The starting design was an antibody Fv modelled against an acyl carrier protein from Sphingomonas, with loops from both VH and VL gathered around a short helix and its neighbouring loops. All structures and binding effects were predictions from computer-generated interfaces, not measurements.

Target sequence: MTKEEFLRSVGEVIEAEQPLEPGRDLADYPTWDSLGILSLIDLFEELGIAVDLEALSALKTTDELVALAGSAIDG

Starting design: VH: EVQLVESGGGLVQPGGSLRLSCAASGFTGKRDLLHWVRQAPGKGLEWVAVISAYYDFIAYADSVKGRFTISADTSKNTAYLQMNSLRAEDTAVYYCARWDRTGDYYRVYWGQGTLVTVSS VL: DIQMTQSPSSLSASVGDRVTITCRASQDIYSNLAWYQQKPGKAPKLLIYSGHNLESGVPSRFSGSGSGTDFTLTISSLQPEDFATYYCQQSLMFPWTFGQGTKVEIK

Predicted structure:
């Protein structure tokens, strides 16, 4: 899965009105909150990404989110 | 229309137990969060606990961890707060509240509250 | 835990006044801030979510601004029905936390 595919999936799950794009602040996405982060549990489990809600809520950027996804992402 | 009705409040001595219920009607979303929020007389709002049956997720405020247990019976559209080892500082009106979000639009539904008094 | 500090604790104002209430978070919460109005004997009512978005049915004299750690609720022209206590609340992480409240009294 590419980083763009991953970010699109995250955006769909958290119901973001604007696409999640690389190099953006997560502050640009109002649905990046405790409920949006909870909604990612199933997606992350399917992708084999370790779910750590505290770590997710501390992320600042979409690039950090991609880095957290680690080996599940092709670049 | 979503309506929440709390019940189970009353007078109890320190160390005692009570079980609060939050019955919902008109509930249609399964992915929303059900919370308990309390307010001591003359004081502000304090978040107590949350449950999501869909995400299999529960969290508590530090002030109640180990003493309170939140649960839900989705077949009855009802959530519960089991309160054990009650202390005077637990005296409050207890509200159940339901946060529902579609996109970046939020709706928050509140019950009218149930009073818990912990006193000798 | 994220602490939320409101200022002032109370204020008195006249009908028609501009009223400003501030809320400070102990760490960056981005825009994850809600404002509630609570009248005596009633459950809280959501006014503002995500820092600046007005909830449906809330009069346009209410507005929210700020991001990061510093947030403001403004009532542009205070009305008699605005007598209430106002709370901010962060929704970035559990436990969710409220400010201590600001009581607005009409002169």
């Amino acid at each position: 899965m590419t980083k763009e595919e991953f970010l699109r999936s995250v955006g769909e799950v958290i119901e973001a009105e604007q696409p999640l794009e690389p190099g953006r602040d997560l502050a640009d996405y109002p649905t990046w909150d405790s409920l949006g982060i909870l909604s990612l549990i199933d997606l992350f489990e399917e992708l084999g990404i370790a779910v750590d809600l505290e770590a997710l809520s501390a992320l600042k950027t979409t690039d950090e989110l991609v880095a957290l996804a680690g080996s599940a992402i092709d670049g | 229309e979503v309506q929440l009705v709390e019940s189970g409040g009353g007078l109890v001595q320190p160390g005692g137990s009570l079980r609060l219920s939050c019955a919902a009607s008109g509930f249609t979303g399964k992915r929303d969060l059900l919370h308990w929020v309390r307010q001591a007389p003359g004081k502000g709002l304090e978040w107590v606990a949350v449950i999501s049956a869909y995400y299999d997720f529960i969290a508590y405020a530090d002030s109640v961890k180990g003493r309170f247990t939140i649960s839900a019976d989705t077949s009855k559209n009802t959530a519960y707060l089991q309160m054990n080892s009650l202390r005077a500082e637990d005296t409050a009106v207890y509200y159940c509240a339901r946060w529902d979000r579609t996109g970046d639009y939020y709706r928050v539904y509140w019950g009218q509250g149930t009073l818990v008094t912990v006193s000798s | 835990d994220i602490q939320m500090t409101q200022s002032p604790s109370s204020l008195s104002a006249s009908v028609g006044d501009r009223v400003t209430i501030t809320c400070r978070a102990s760490q960056d919460i981005y825009s994850n801030l809600a404002w509630y109005q609570q009248k005596p004997g009633k459950a809280p009512k959501l006014l503002i979510y995500s820092g600046h978005n007005l909830e449906s049915g809330v009069p346009s004299r209410f507005s929210g601004s700020g991001s990061g750690t510093d947030f403001t609720l403004t009532i542009s022209s205070l009305q008699p029905e605005d007598f209430a206590t106002y709370y901010c609340q962060q929704s970035l992480m559990f436990p969710w936390t409220f400010g201590q409240g600001t009581k607005v009294e009409i002169k």

Numbering is sequential along each chain rather than by an antibody scheme; binder residues carry VH or VL, and unprefixed residues are the target's. VH Leu33, VH Tyr55 and VH Phe57 lay against Leu38 on the helix, while VL CDR3 surrounded Ser34. VH Arg101 and VH Tyr106 engaged Asp33, VH Arg31 paired with Glu15, and VH Asp104 sat near Glu17.

With VL Ser91Tyr present, the binder's hold was predicted to tighten. This CDR3 position kept its backbone hydrogen bonding to Ser34, and the new ring rested against Asp33, probably covering surface that serine could not reach. The variant became the current lead.

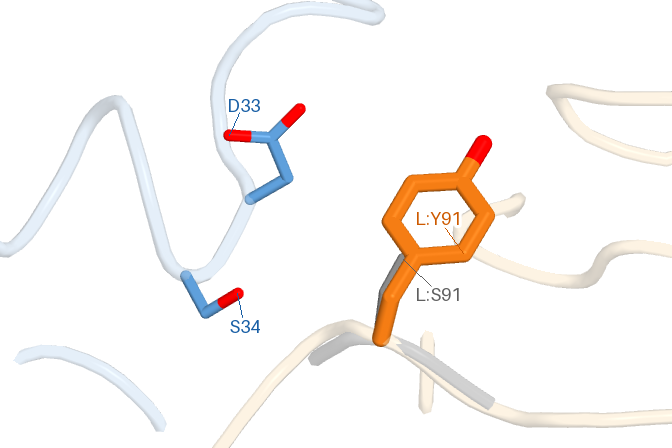
VL Ser91Tyr beside Asp33 and Ser34, with the old side chain gray, the new one orange and target residues blue. Only one of the repeated predictions is pictured each time, with dashes for its possible hydrogen bonds; the description keeps to bonds found in a majority of the models.

The computed verdict on VH Tyr55Gln was reduced binding. The CDR2 tyrosine had lain across Leu35, Leu38 and Ser39, whereas glutamine found no lasting partner. VH Arg31 left Glu15 and joined VH Lys30 in pairing with Asp42, which apparently did not repay the lost aromatic contact.

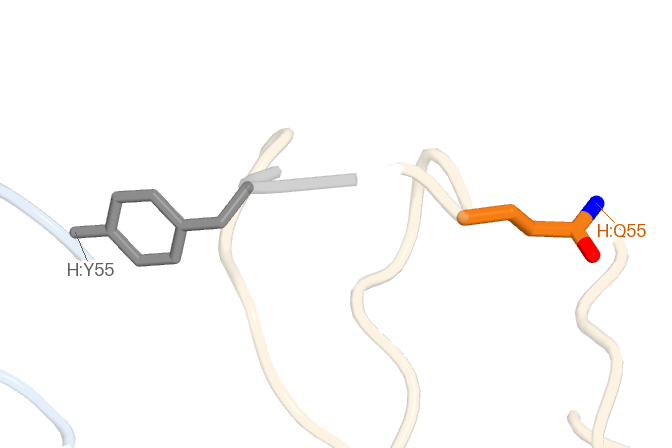
VH Tyr55Gln, with the earlier binder overlaid on the new pose and no target residue near enough to draw.

VH Tyr55Phe/Asp104Arg with VL Phe94Ser was strongly unfavorable for predicted binding. The substitutions removed a hydroxyl near the helix, reversed the charge beside Glu17 and took a ring away from Ser34. The complex could not be modelled reliably, and no single substitution could be blamed.

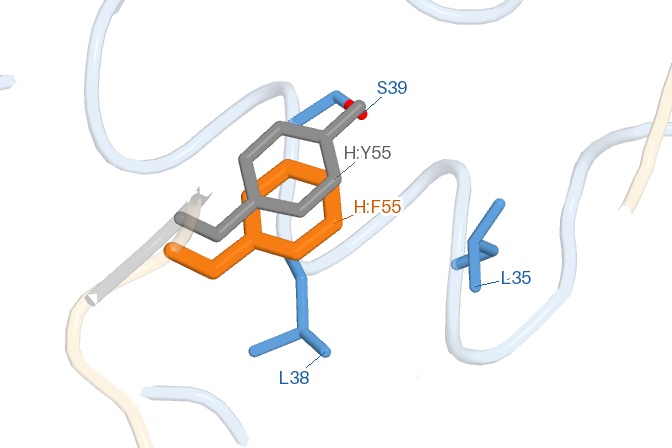
VH Tyr55Phe near Leu35, Leu38 and Ser39.

With VL Trp96Leu in place, the modelled grip stayed about the same. Leucine only grazed Ser34, to which the indole had hydrogen-bonded, and VH Tyr106 lost its bond to Asp33. A new hydrogen bond from VH Tyr55 to Ser39 may have compensated. The current lead was retained.

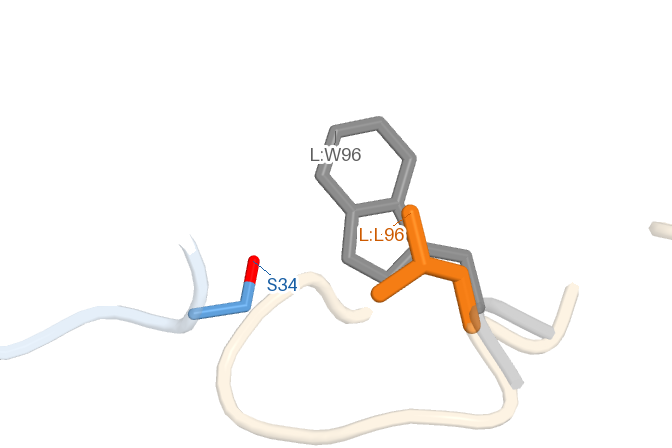
VL Trp96Leu beside Ser34.

For VL Met93Tyr, the prediction was weaker binding. Both side chains rested on Ser57, but across the interface VH Gly103 lost its backbone hydrogen bond to Glu15. The rigid ring may have shifted the fit where flexible methionine could adapt.

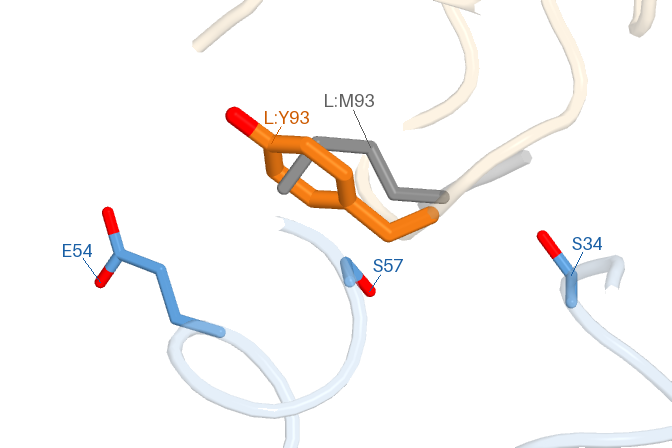
VL Met93Tyr near Ser34, Glu54 and Ser57.

VL Tyr30Asn was favorable for computed binding. In CDR1, asparagine kept the contact with Ala27 but gave up tyrosine's contact with Trp32 and its hydrogen bond to the Leu59 backbone. These losses did not explain the gain, though a smaller polar residue may have suited this edge. The variant became the current lead.

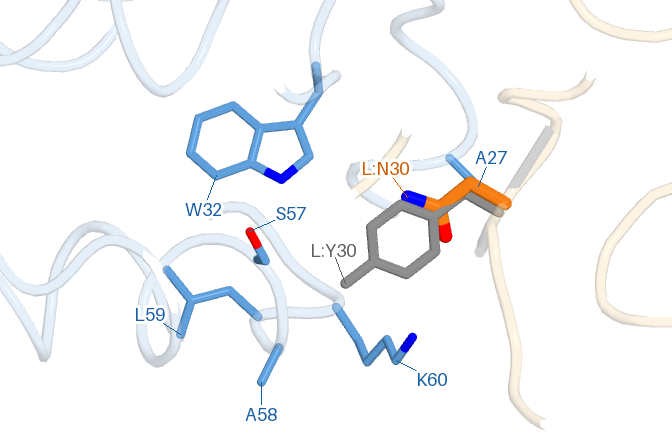
VL Tyr30Asn among Ala27, Trp32 and Ser57 to Lys60.

Once VH Trp99Ile was introduced, the hold was expected to loosen. Neither residue touched the target consistently, yet VH Tyr106 lost its bond to Asp33 and VH Arg101 gained one to the Pro30 backbone. The tryptophan perhaps supported the shape of VH CDR3.

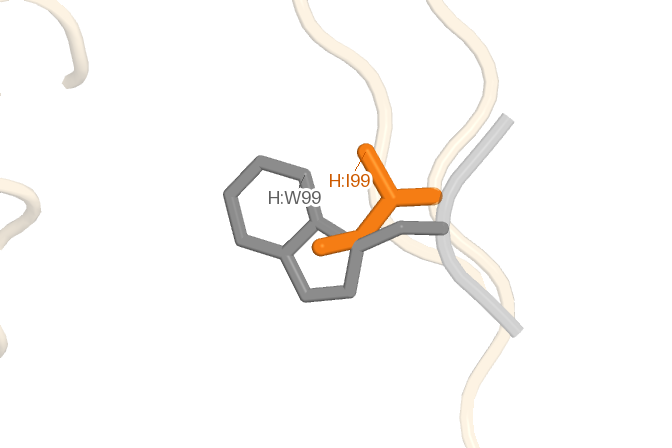
VH Trp99Ile, with no target residue close enough to show.

The modelled result for VH Tyr106Val with VL Ser50Arg/Leu92Arg was reduced binding. VL Arg50 reached Pro30, and VL Arg92 hydrogen-bonded to the Trp32 backbone as VL Asn32 let go of it. Valine could not replace the tyrosine's bond to Asp33. The individual effects could not be separated, but added positive charge did not ensure a gain on this acidic target.

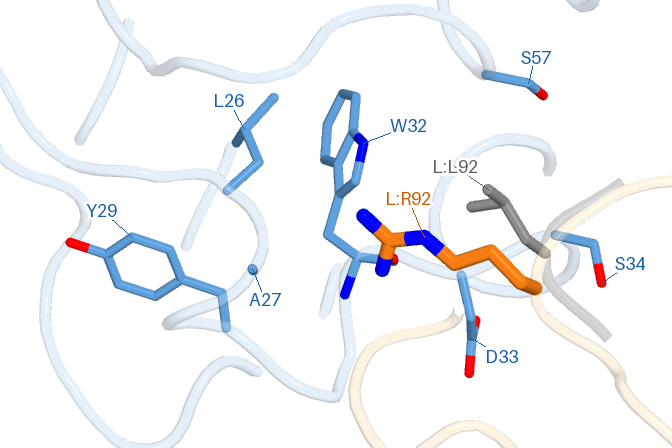
VL Leu92Arg near Ala27, Trp32, Asp33, Ser34 and Ser57.

VL Tyr91Trp was highly unfavorable for predicted binding. Backbone bonding to Ser34 survived, but the ring contact with Asp33 disappeared, and new contacts elsewhere with Leu35 and Ser57 did not compensate. Since tyrosine had also outperformed serine, the site seemed to favor a ring of limited size.

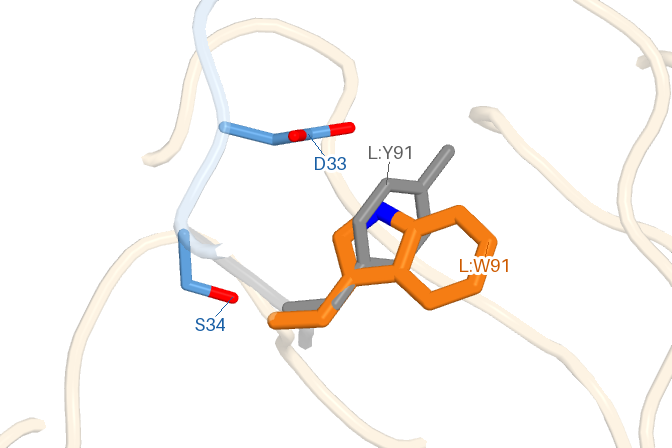
VL Tyr91Trp beside Asp33 and Ser34.

With VH Tyr55Gln/Thr102Val/Tyr106Leu, the computed hold slackened. VH Gln55 left Leu38 and Ser39, VH Val102 skimmed Glu15 as threonine had, and VH Leu106 only brushed Leu35, with no hydroxyl to offer Asp33. VH Arg31 again found Asp42. Losing both tyrosines was a plausible cost, though their shares were unresolved.

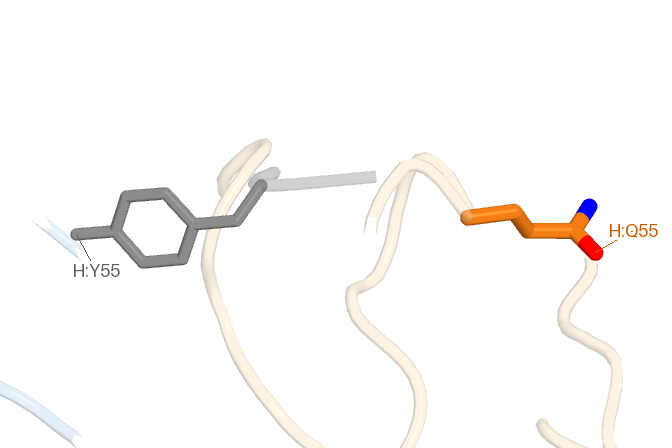
VH Tyr55Gln, with the previous binder superposed on the new pose and no target residue within drawing range.

The forecast for VL Phe94Leu was sharply reduced binding. Phenylalanine had pressed against Ser34, which leucine scarcely reached, and the bond from VH Tyr106 to Asp33 was lost. A broad, flat ring seemed to matter here more than hydrophobicity alone.

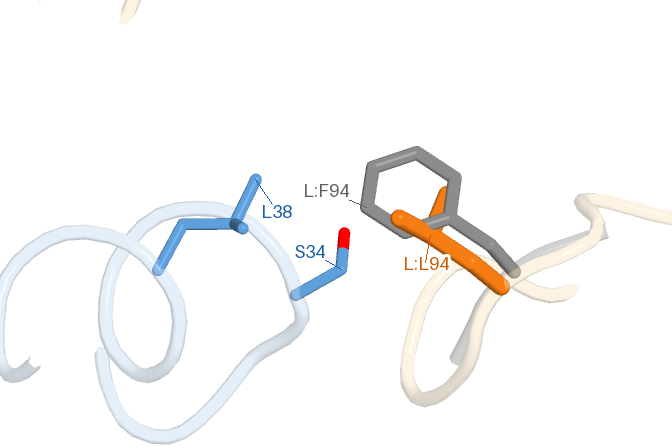
VL Phe94Leu near Ser34 and Leu38.

VH Arg101Ile was very unfavorable for modelled binding. Arginine had formed a salt bridge with Asp33, hydrogen-bonded to the Ile14 backbone and lain along Thr31 and Leu35. Isoleucine kept only the Leu35 contact, suggesting that this acidic region needed both reach and positive charge.

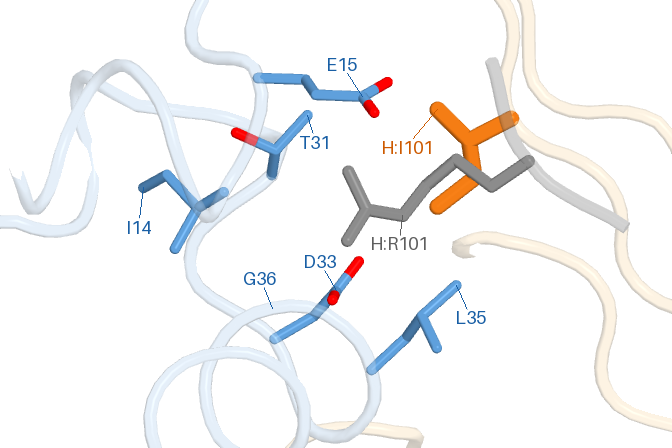
VH Arg101Ile among Ile14, Glu15, Thr31, Asp33, Leu35 and Gly36.

With VH Phe57Ala, the predicted grip loosened greatly. The CDR2 ring had spanned Leu38 and Leu53, while alanine reached only Leu38, probably leaving this hydrophobic patch poorly covered. VH Gly103 also lost its bond to Glu15.

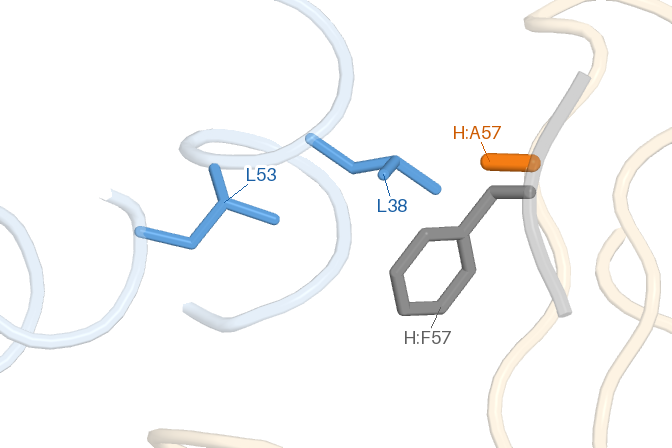
VH Phe57Ala beside Leu38 and Leu53.

The computed verdict on VH Phe57Gly was much weaker binding. Glycine made only glancing contact with Leu38 and Ile41, while VH Tyr55 slipped off Leu38 and VH Asp104 off Glu17. As with alanine, the missing nonpolar bulk was the likely cause.

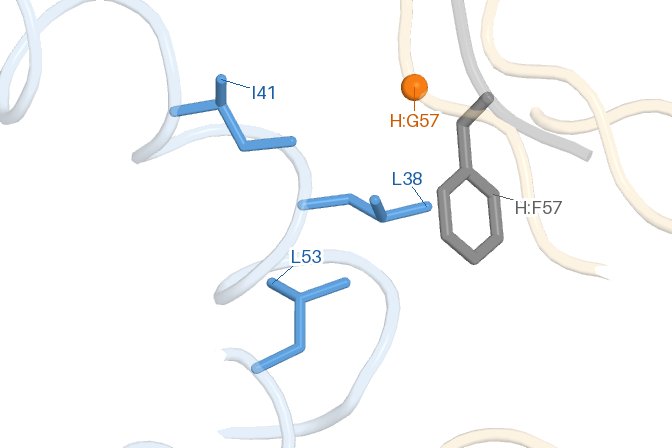
VH Phe57Gly near Leu38, Ile41 and Leu53.

VH Arg31Pro/Leu33Arg with VL Phe94Met was severely unfavorable for predicted binding, and no dependable complex emerged. The variant put proline into VH CDR1, introduced charge where leucine had met Leu35 and Leu38, and removed the ring beside Ser34. Any of these could have contributed.

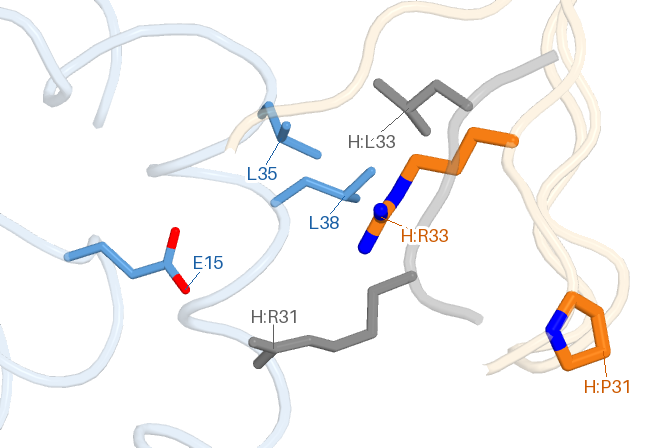
VH Arg31Pro/Leu33Arg, overlaid on the earlier design's pose, near Glu15, Leu35 and Leu38.

Given VH Tyr55Gln/Asp104Gly with VL Asn32Ser, the hold was predicted to strengthen. VH Gly104 removed a negative charge beside Glu17. VH Gln55 again made no stable contact, and VL Ser32 only brushed Trp32 and Asp33, giving up asparagine's hydrogen bond to the Trp32 backbone. VH Lys30 and VH Arg31 paired with Asp42, while VH Arg101 traded its Leu35 contact for one with Ile14. Relief of charge repulsion was a plausible explanation, but no substitution could be credited individually, and VH Tyr55Gln alone had been unfavorable in an earlier background. The variant became the current lead.

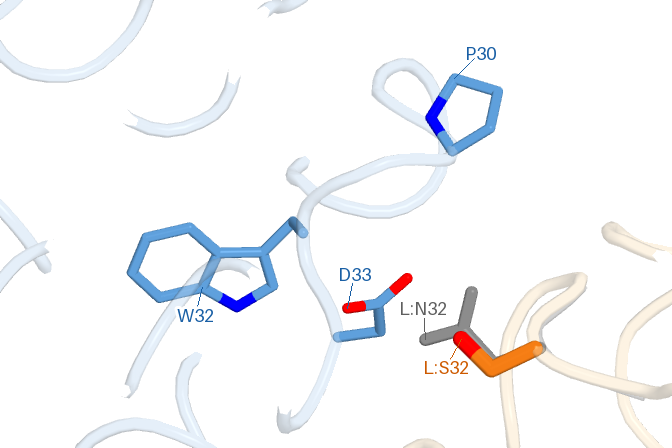
VL Asn32Ser beside Pro30, Trp32 and Asp33.

For VL Leu92Gly, the modelled outcome was reduced binding. The backbone hydrogen bond to Ser34 persisted, so the contacts offered no explanation. Glycine may have made this CDR3 loop too flexible.

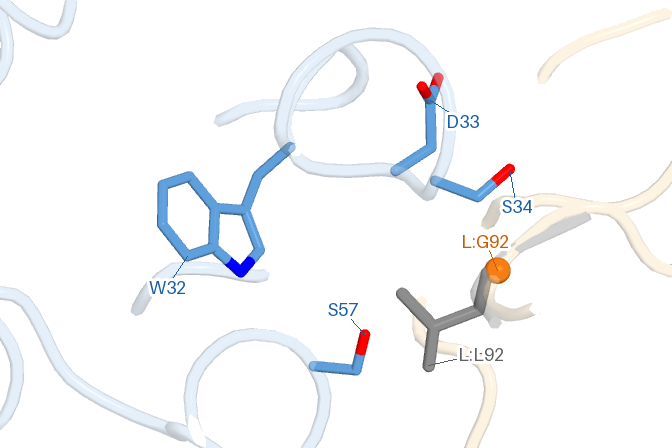
VL Leu92Gly near Trp32, Asp33, Ser34 and Ser57.

VH Thr102Ser with VL Leu92Gly/Met93Pro was markedly unfavorable for computed binding. VH Ser102 still skimmed Glu15 and VL Gly92 gained backbone bonding to Ser34, but VL Pro93 lost methionine's contact with Ser57 and VH Arg101 left Ile14. The drop was larger than with VL Leu92Gly alone, suggesting an added cost from the proline, the serine or both.

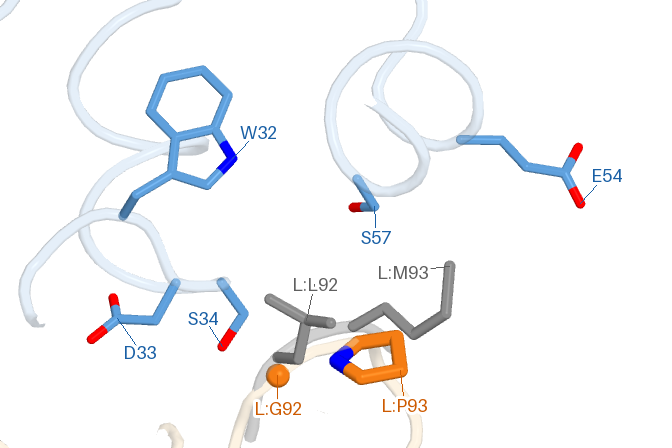
VL Leu92Gly/Met93Pro near Trp32, Asp33, Ser34, Glu54 and Ser57.

The best design overall carried VH Tyr55Gln/Asp104Gly and VL Tyr30Asn/Asn32Ser/Ser91Tyr. It had a confidently modelled interface and was predicted to bind far better than the starting design.

Final design: VH: EVQLVESGGGLVQPGGSLRLSCAASGFTGKRDLLHWVRQAPGKGLEWVAVISAYQDFIAYADSVKGRFTISADTSKNTAYLQMNSLRAEDTAVYYCARWDRTGGYYRVYWGQGTLVTVSS VL: DIQMTQSPSSLSASVGDRVTITCRASQDINSSLAWYQQKPGKAPKLLIYSGHNLESGVPSRFSGSGSGTDFTLTISSLQPEDFATYYCQQYLMFPWTFGQGTKVEIK

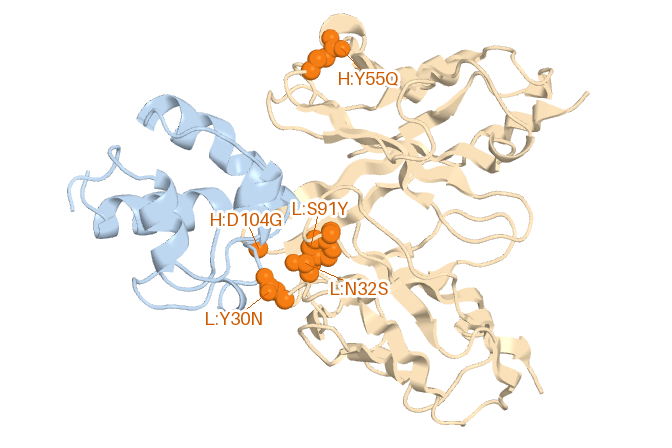
The whole final complex, with the target pale blue, the binder pale orange and side chains that differ from the start as orange spheres.

Against this target, the predictions favored a close fit around Asp33 and Ser34: tyrosine at VL 91, phenylalanine at VL 94, backbone hydrogen bonds from VL 91 and VL 92, and a long, positive arginine at VH 101. VH Tyr106 also bonded to Asp33, although it was never substituted alone. The hydrophobic patch at Leu38 and Leu53 called for a large nonpolar side chain, supplied by VH Phe57. Tryptophan at VH 99, leucine at VL 92 and methionine at VL 93 were worth keeping, while VL 30 preferred asparagine to tyrosine and VL 96 tolerated leucine. Basic residues facing Asp42 and the absence of an acid beside Glu17 accompanied the best result, without being tested in isolation. The predictions argued against shrinking VH 57, removing the charge at VH 101 or the ring at VL 94, enlarging VL 91 to tryptophan, and placing glycine at VL 92.